# Designing a minibinder against thioredoxin

Target, thioredoxin: MPHTSRAGDVVVVATDDTFDRDVLQQDGPVLVDFWAQWCPPCHMIAPVLADLARERAGTLTVVKLDTDENPVTPANYRVLSLPTLMLFRGGEVVQSLVGARPKARLLAELDEALSW

Starting minibinder, 64 residues: GFYDLDFDELEGMLPDTDEFREFAYEKAREAMEYFGVDVDDEEALYDLYLFLYNMYRRMYYRRR

In silico complex, binder last:
Amino acid sequence: MPHTSRAGDVVVVATDDTFDRDVLQQDGPVLVDFWAQWCPPCHMIAPVLADLARERAGTLTVVKLDTDENPVTPANYRVLSLPTLMLFRGGEVVQSLVGARPKARLLAELDEALSW
Amino acid sequence: GFYDLDFDELEGMLPDTDEFREFAYEKAREAMEYFGVDVDDEEALYDLYLFLYNMYRRMYYRRR
């Protein structure tokens, strides 16, 4: 199992084939990061999402999906620009956040959405 | 921004030099501070540096 991901990284890598299992059927809230290798702001927020996944383990699942390798899911959810962060709960999109943002702002937006 | 540099910011620096690499490291640290990531996270810093270094290198050669 050697590969290049960070040690202790809890961000789940989803694909078009696993999206239902990794996101829609999860009991708790799931934050999905739609990204691509060519997308500079996607890379800028990757460590923010890694921090979030570690800090909120057990209460929030963080998932990433490469939109170039997995084109079906982004099309189904009409993802038009990257990065797009979608918060899922009970298999439904409850919030969509377009664009990179600092950790403090992301946390505030997520906490507001999850207060429901 | 960190990924939307004017070519003038790269003027006078040659790719594959210590000066060019240090510039990319500085930009990676600035991005981590802006986004609220601990700059002592060496893995995050290196990953971001490598991405920025390669992006700036492509910008340099595309413009010249």

The target site is a largely hydrophobic helical surface formed by Pro40, Pro41, His43, Met44, Ile45, Pro47 and Val48. Nearby are acidic Asp51 and a loop, Ala100 to Pro102, leading into Lys103. The binder meets this site with its second and third helices and several loop residues.

All structures and binding effects here are model predictions, and none is an experimental result. Each step modifies the current lead, initially the starting design.

## Step 1

Q: Binder Asp41 lies near target Asp51, Phe51 touches target Pro40 and His43, and Leu52 touches target Met44. What do D41G, F51A and L52I do?

A: They are predicted to weaken binding greatly and are dropped. No reliable binding arrangement emerges. Losing the aromatic ring may outweigh any relief of charge repulsion.

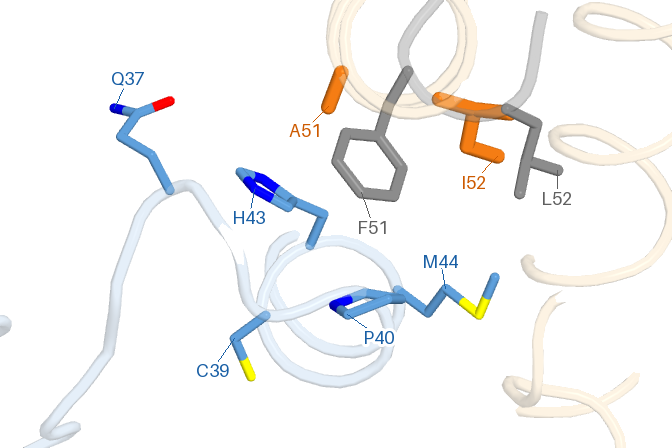
F51A and L52I near target Pro40, His43 and Met44, with old side chains gray, new ones orange and target residues blue. Only one of the repeated predictions is pictured each time, with dashes for its possible hydrogen bonds; only those that persist from model to model count as bonds in the text.

## Step 2

Q: Binder Ala31 grazes target Met44, and Ala44 rests on target Pro47. What follows from A31W and A44W?

A: The variant is expected to be a much weaker binder, so the current lead stays. Its placement is uncertain, perhaps because one or both tryptophans lack room.

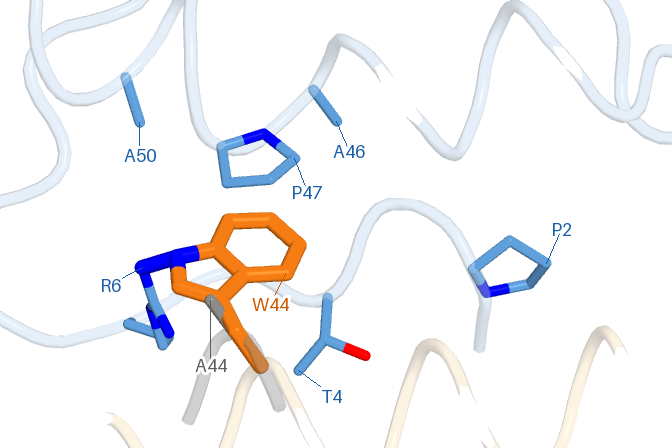
A44W near target Arg6, Ala46 and Pro47.

## Step 3

Q: In the binder's third helix, Glu43 has no stable contact, Leu48 meets target Met44, and Phe51 meets target Pro40 and His43. How do E43L, L48D and F51D fare?

A: They are predicted to diminish binding sharply and are discarded. No convincing complex forms, plausibly because burying carboxylates against a hydrophobic surface is costly.

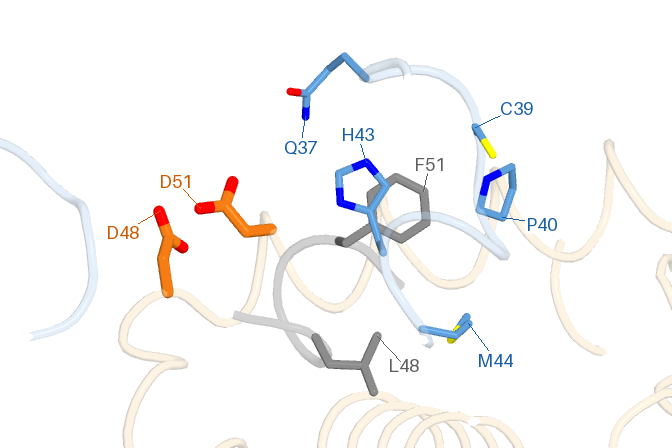
F51D and L48D, overlaid on the current lead's pose, near target Pro40, His43 and Met44.

## Step 4

Q: Binder Phe35 nestles among target Met44, Ile45, Ala100 and Arg101, sharing a backbone hydrogen bond with Lys103. Binder Tyr34 touches target Pro102, Ala31 grazes target Met44, and Glu43 lacks a steady partner. What about A31Q, Y34N, F35V and E43D?

A: This set is predicted to weaken binding severely and is rejected. The new contacts are unresolved, but removing two rings probably sacrifices packing along the target loop.

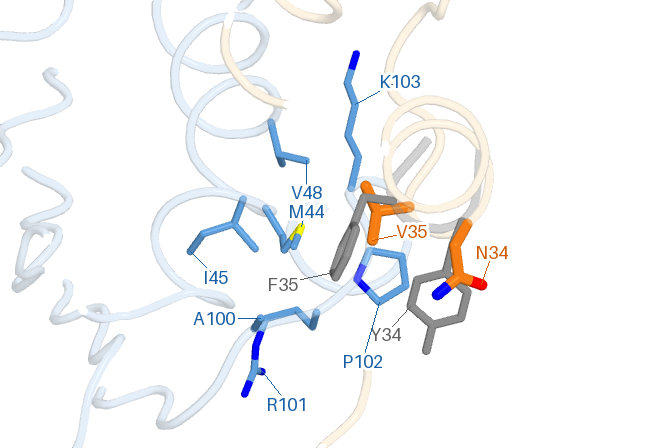
F35V and Y34N, overlaid on the current lead's pose, near target Met44, Ile45 and Pro102.

## Step 5

Q: Binder Tyr3 covers target Pro40, Pro41 and Met44, while binder Leu48 and Leu52 also reach that methionine. What comes of Y3E, L48F and L52M?

A: The result is expected to be a far weaker binder and is set aside. It has no dependable placement, possibly because three neighbors of target Met44 change together.

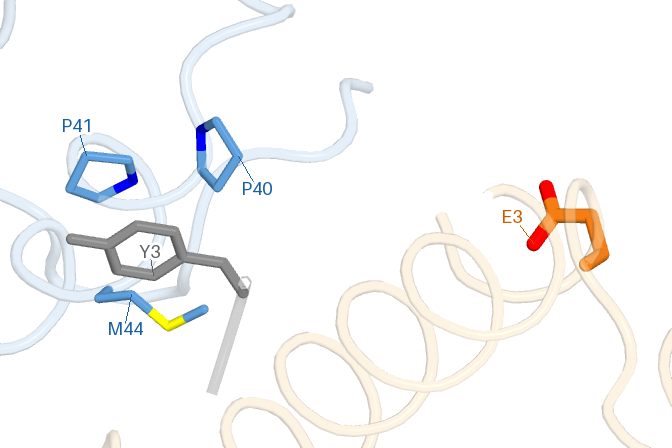
Y3E, overlaid on the current lead's pose, near target Pro40, Pro41 and Met44.

## Step 6

Q: Binder Tyr34 leans on target Pro102, and binder Glu43 makes no lasting contact. What do Y34E and E43D do?

A: The pair is predicted to diminish binding and is not kept. The complex is uncertain, though glutamate likely covers a proline ring less well than tyrosine.

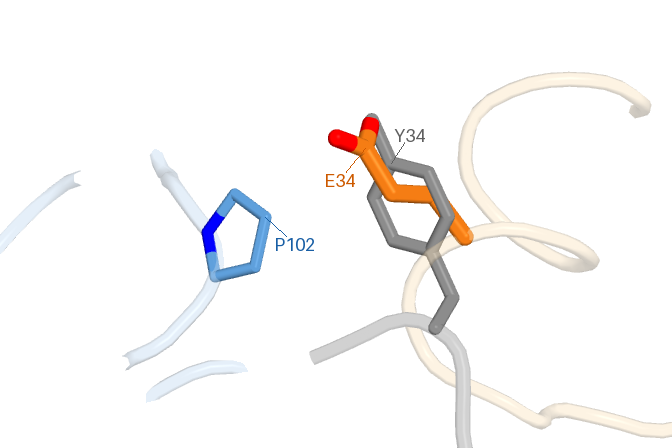
Y34E beside target Pro102.

## Step 7

Q: Binder Tyr3 and Phe51 both touch target Pro40 and its neighbors, unlike binder Glu43. How do Y3I, E43W and F51Y fare?

A: They are predicted to weaken binding greatly, leaving the current lead unchanged. With no trustworthy arrangement, the lost ring, added bulk and new hydroxyl all remain possible causes.

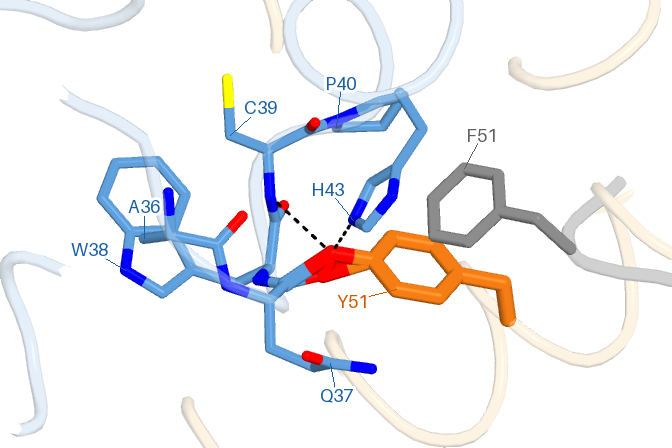
F51Y near target Cys39, Pro40 and His43.

## Step 8

Q: Binder Ala31 and Phe35 adjoin target Met44, Phe51 covers target Pro40 and His43, and Asp47 has no regular partner. What follows from A31W, F35V, D47Y and F51L?

A: This variant is expected to be a much weaker binder and is dropped. It cannot be placed reliably. Shrinking both phenylalanines may cost packing, while tryptophan may crowd the interface.

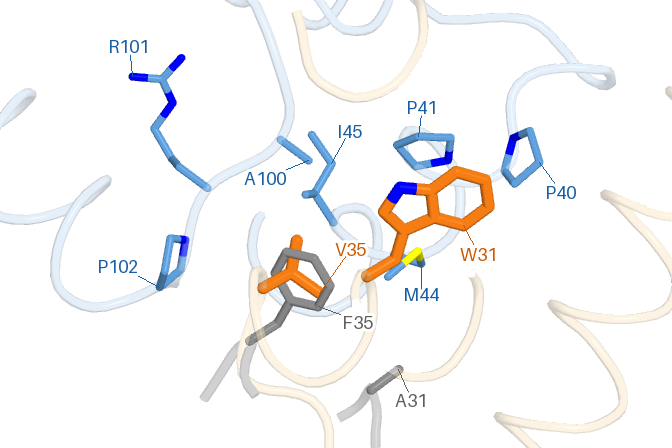
F35V and A31W near target Met44, Ile45 and Ala100.

## Step 9

Q: Binder loop residue Val37 touches target Pro47 and Val48, while binder Glu22 and Asp47 lack steady contacts. What about E22Y, V37G and D47N?

A: Together they are predicted to diminish binding sharply and are discarded. No clear complex emerges. Glycine removes a side chain and adds flexibility, but its share of the loss is unknown.

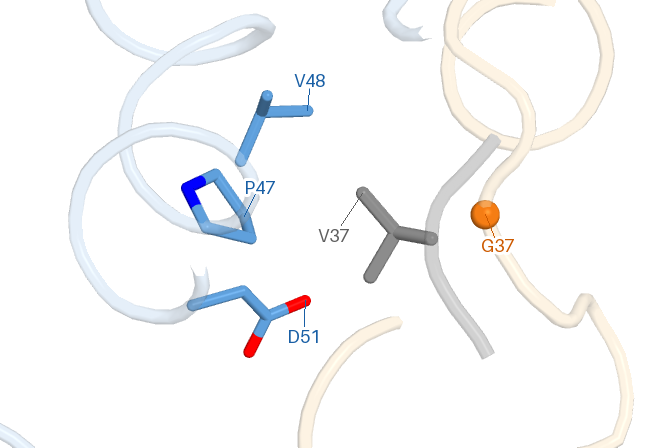
V37G near target Pro47, Val48 and Asp51.

## Step 10

Q: Binder Tyr34, Ala44 and Met55 rest on target Pro102, Pro47 and Pro40, respectively. What do Y34F, A44M and M55Q do?

A: These substitutions are predicted to weaken binding severely, so none is retained. The geometry is unresolved. Crowding at binder position 44 or added polarity at 55 could contribute.

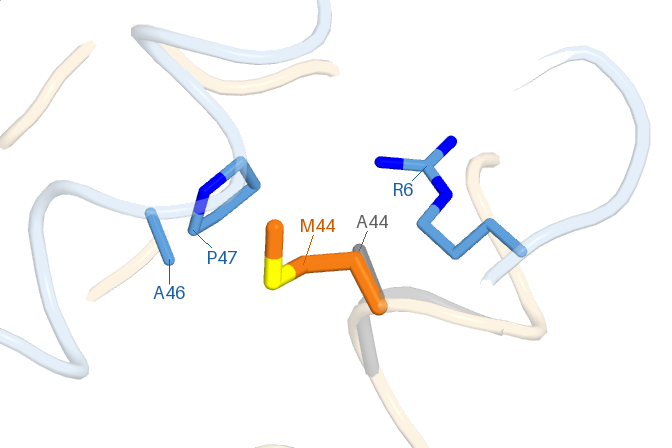
A44M, overlaid on the current lead's pose, near target Arg6, Ala46 and Pro47.

## Step 11

Q: Binder Tyr3, Leu48 and Phe51 cover the patch around target Pro40 and Met44, while binder Leu14 has no stable contact. How do Y3E, L14D, L48F and F51R fare?

A: The design is expected to be a weaker binder, and the current lead stands. Its placement is doubtful. Charged arginine may be a poor replacement for the ring of binder Phe51.

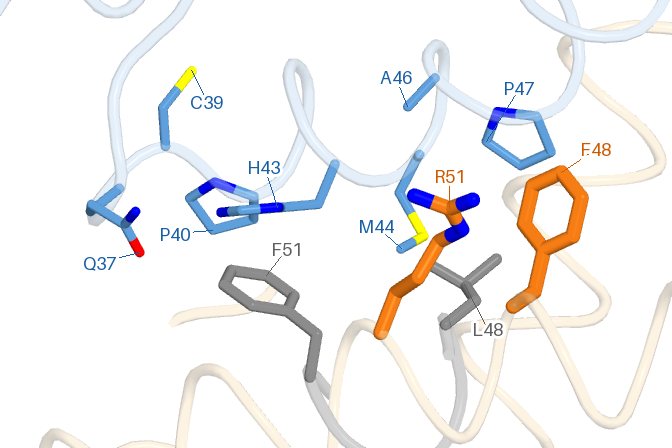
F51R and L48F near target Pro40, His43 and Met44.

## Step 12

Q: Binder Phe35 and Leu48 contact target Met44, Phe51 contacts target Pro40 and His43, and Asp41 sits near target Asp51. What comes of F35I, D41L, L48M and F51D?

A: They are predicted to diminish binding greatly and are rejected. No credible arrangement appears, plausibly because two aromatic contacts are lost at once.

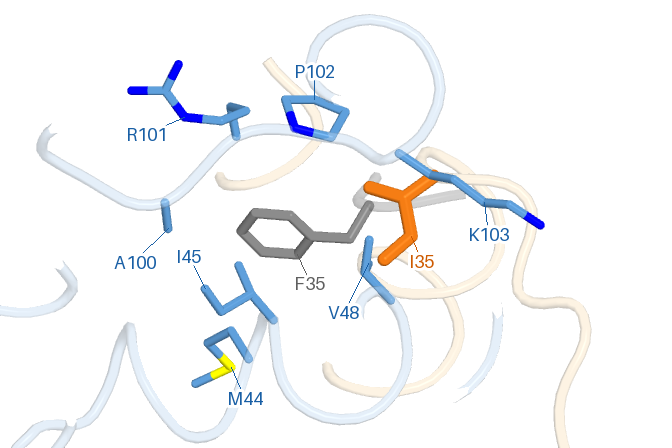
F35I, overlaid on the current lead's pose, near target Met44, Ile45 and Arg101.

## Step 13

Q: In the binder's third helix, Leu48 touches target Met44 and Met55 touches target Pro40. What follows from L48V and M55Y?

A: The pair is predicted to strengthen binding, and this variant becomes the current lead. Binder Val48 reaches target Met44 and Pro47, Tyr55 keeps the contact with target Pro40, and Phe51 gains target Met44. An aromatic face against proline may help, although neither substitution is tested alone.

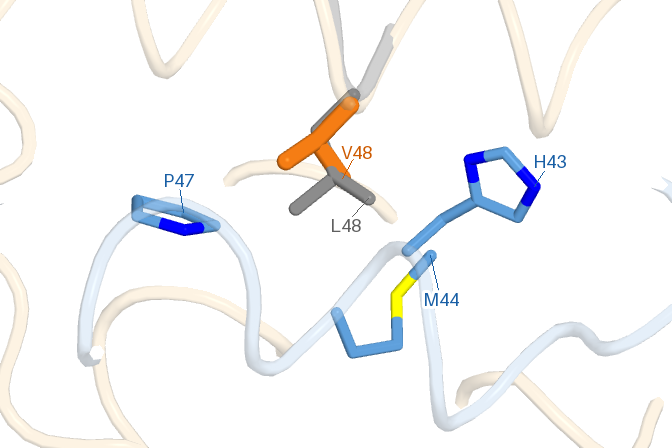
L48V near target His43, Met44 and Pro47.

## Step 14

Q: Binder Val37 touches target Pro47 and Val48, while the binder's own Val48 touches target Met44 and Pro47. Binder Asp18 and Leu50 lack steady contacts. What about D18E, V37G, V48L and L50M?

A: The result is expected to be a stronger binder, and all four carry forward. Binder Gly37 only brushes target Val48, restored Leu48 meets target His43 and Met44, and binder Glu18 and Met50 remain unengaged. Binder Met32 gains target Pro47, and Ala31 settles against target Met44 as binder Phe51 and Leu52 leave it.

The benefit may come from this overall repacking. Since V37G also appears in step 9, its effect may depend on the surrounding sequence.

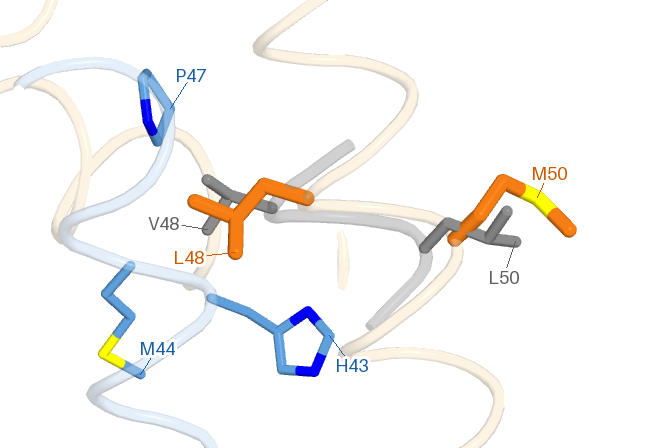
V48L and L50M with target His43, Met44 and Pro47.

## Step 15

Q: Binder Leu14, Phe23 and Asp47, in a loop, the second helix and the third helix respectively, make no lasting target contacts. What do L14D, F23L and D47E do?

A: They are predicted to boost binding and join the current lead. Binder Glu47 forms a salt bridge with target Arg6, and binder Phe7 gains target Met44. Binder Asp14 and Leu23 find no steady partner. Glutamate's longer reach may help, though its contribution is not isolated.

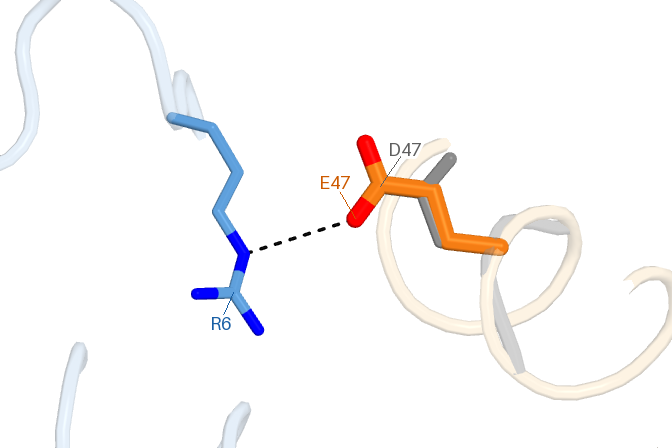
D47E beside target Arg6.

## Step 16

Q: Binder Met32 rests on target Pro47. Binder Tyr3 by now has no stable target contact, nor do Gly12 and Val39. How do Y3E, G12E, M32F and V39P fare?

A: They are predicted to strengthen binding and are all kept. Binder Phe32 lies against target Pro47, while the other three remain unengaged. The contacts do not clearly explain the gain. A ring may fit proline better, or binder Glu12 and Pro39 may steady their helix and loop.

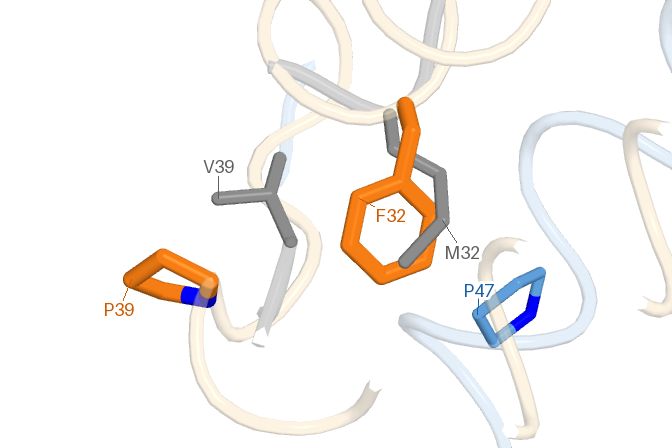
M32F and V39P with target Pro47.

## Step 17

Q: Binder Ala31 touches target Met44, Phe35 spans the target's helix and loop, and Arg58 lies against target Trp38. What comes of A31L, F35S and R58G?

A: The variant is expected to be a far weaker binder, so the current lead stays. No reliable complex forms. Losing the phenylalanine ring is a likely cause, though crowding at binder position 31 or losing the arginine could also matter.

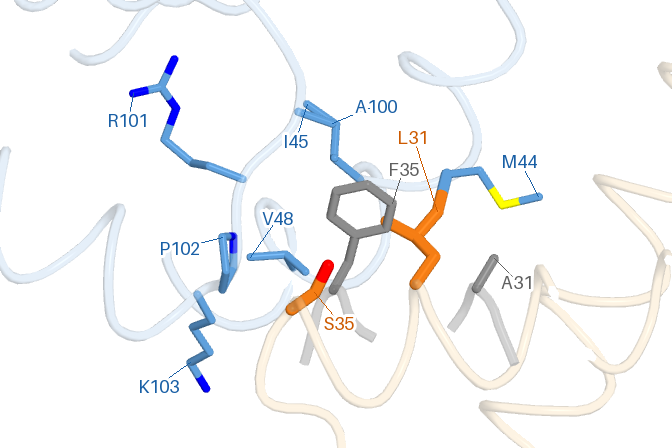
F35S and A31L near target Met44, Ile45 and Pro102.

## The resulting design

The best design comes from step 16: GFEDLDFDELEEMDPDTEEFRELAYEKAREAFEYFGGDPDDEEALYELYMFLYNYYRRMYYRRR

It is expected to be a much stronger binder than the start, and its interface is modelled with confidence. It carries Y3E, G12E, L14D, D18E, F23L, M32F, V37G, V39P, D47E, L50M and M55Y.

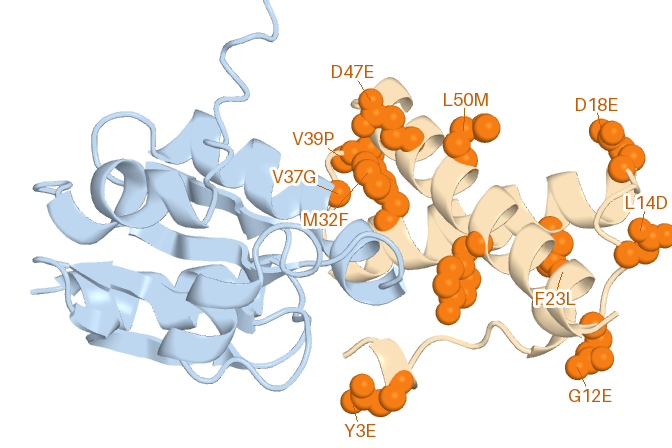
The final complex, with the target pale blue, the binder pale orange and side chains that differ from the start as orange spheres.

## What this target wants

The predictions favor hydrophobic cover for target Met44, supplied by binder Phe2, Phe7, Ala31, Phe35 and Leu48. They also favor aromatic rings against the target's prolines: binder Phe2, Phe51 and Tyr55 on Pro40, binder Phe32 on Pro47, and binder Tyr34 and Phe35 on Pro102. Binder Tyr55 and Arg58 extend the interface to target Trp38.

The favored designs keep phenylalanine at binder positions 35 and 51, small alanine at 31 and 44, and leucine or valine at 48. Acidic side chains appear to suit target Arg6, which pairs with binder Asp41 and Glu43 rather than Glu47 in the final model, although Asp41 remains near the like charge of target Asp51.

The predictions discourage replacing binder Phe35 or Phe51, enlarging either alanine, or putting charge at 34, 48 or 51. Because every step combines substitutions, these preferences are inferences from recurring patterns.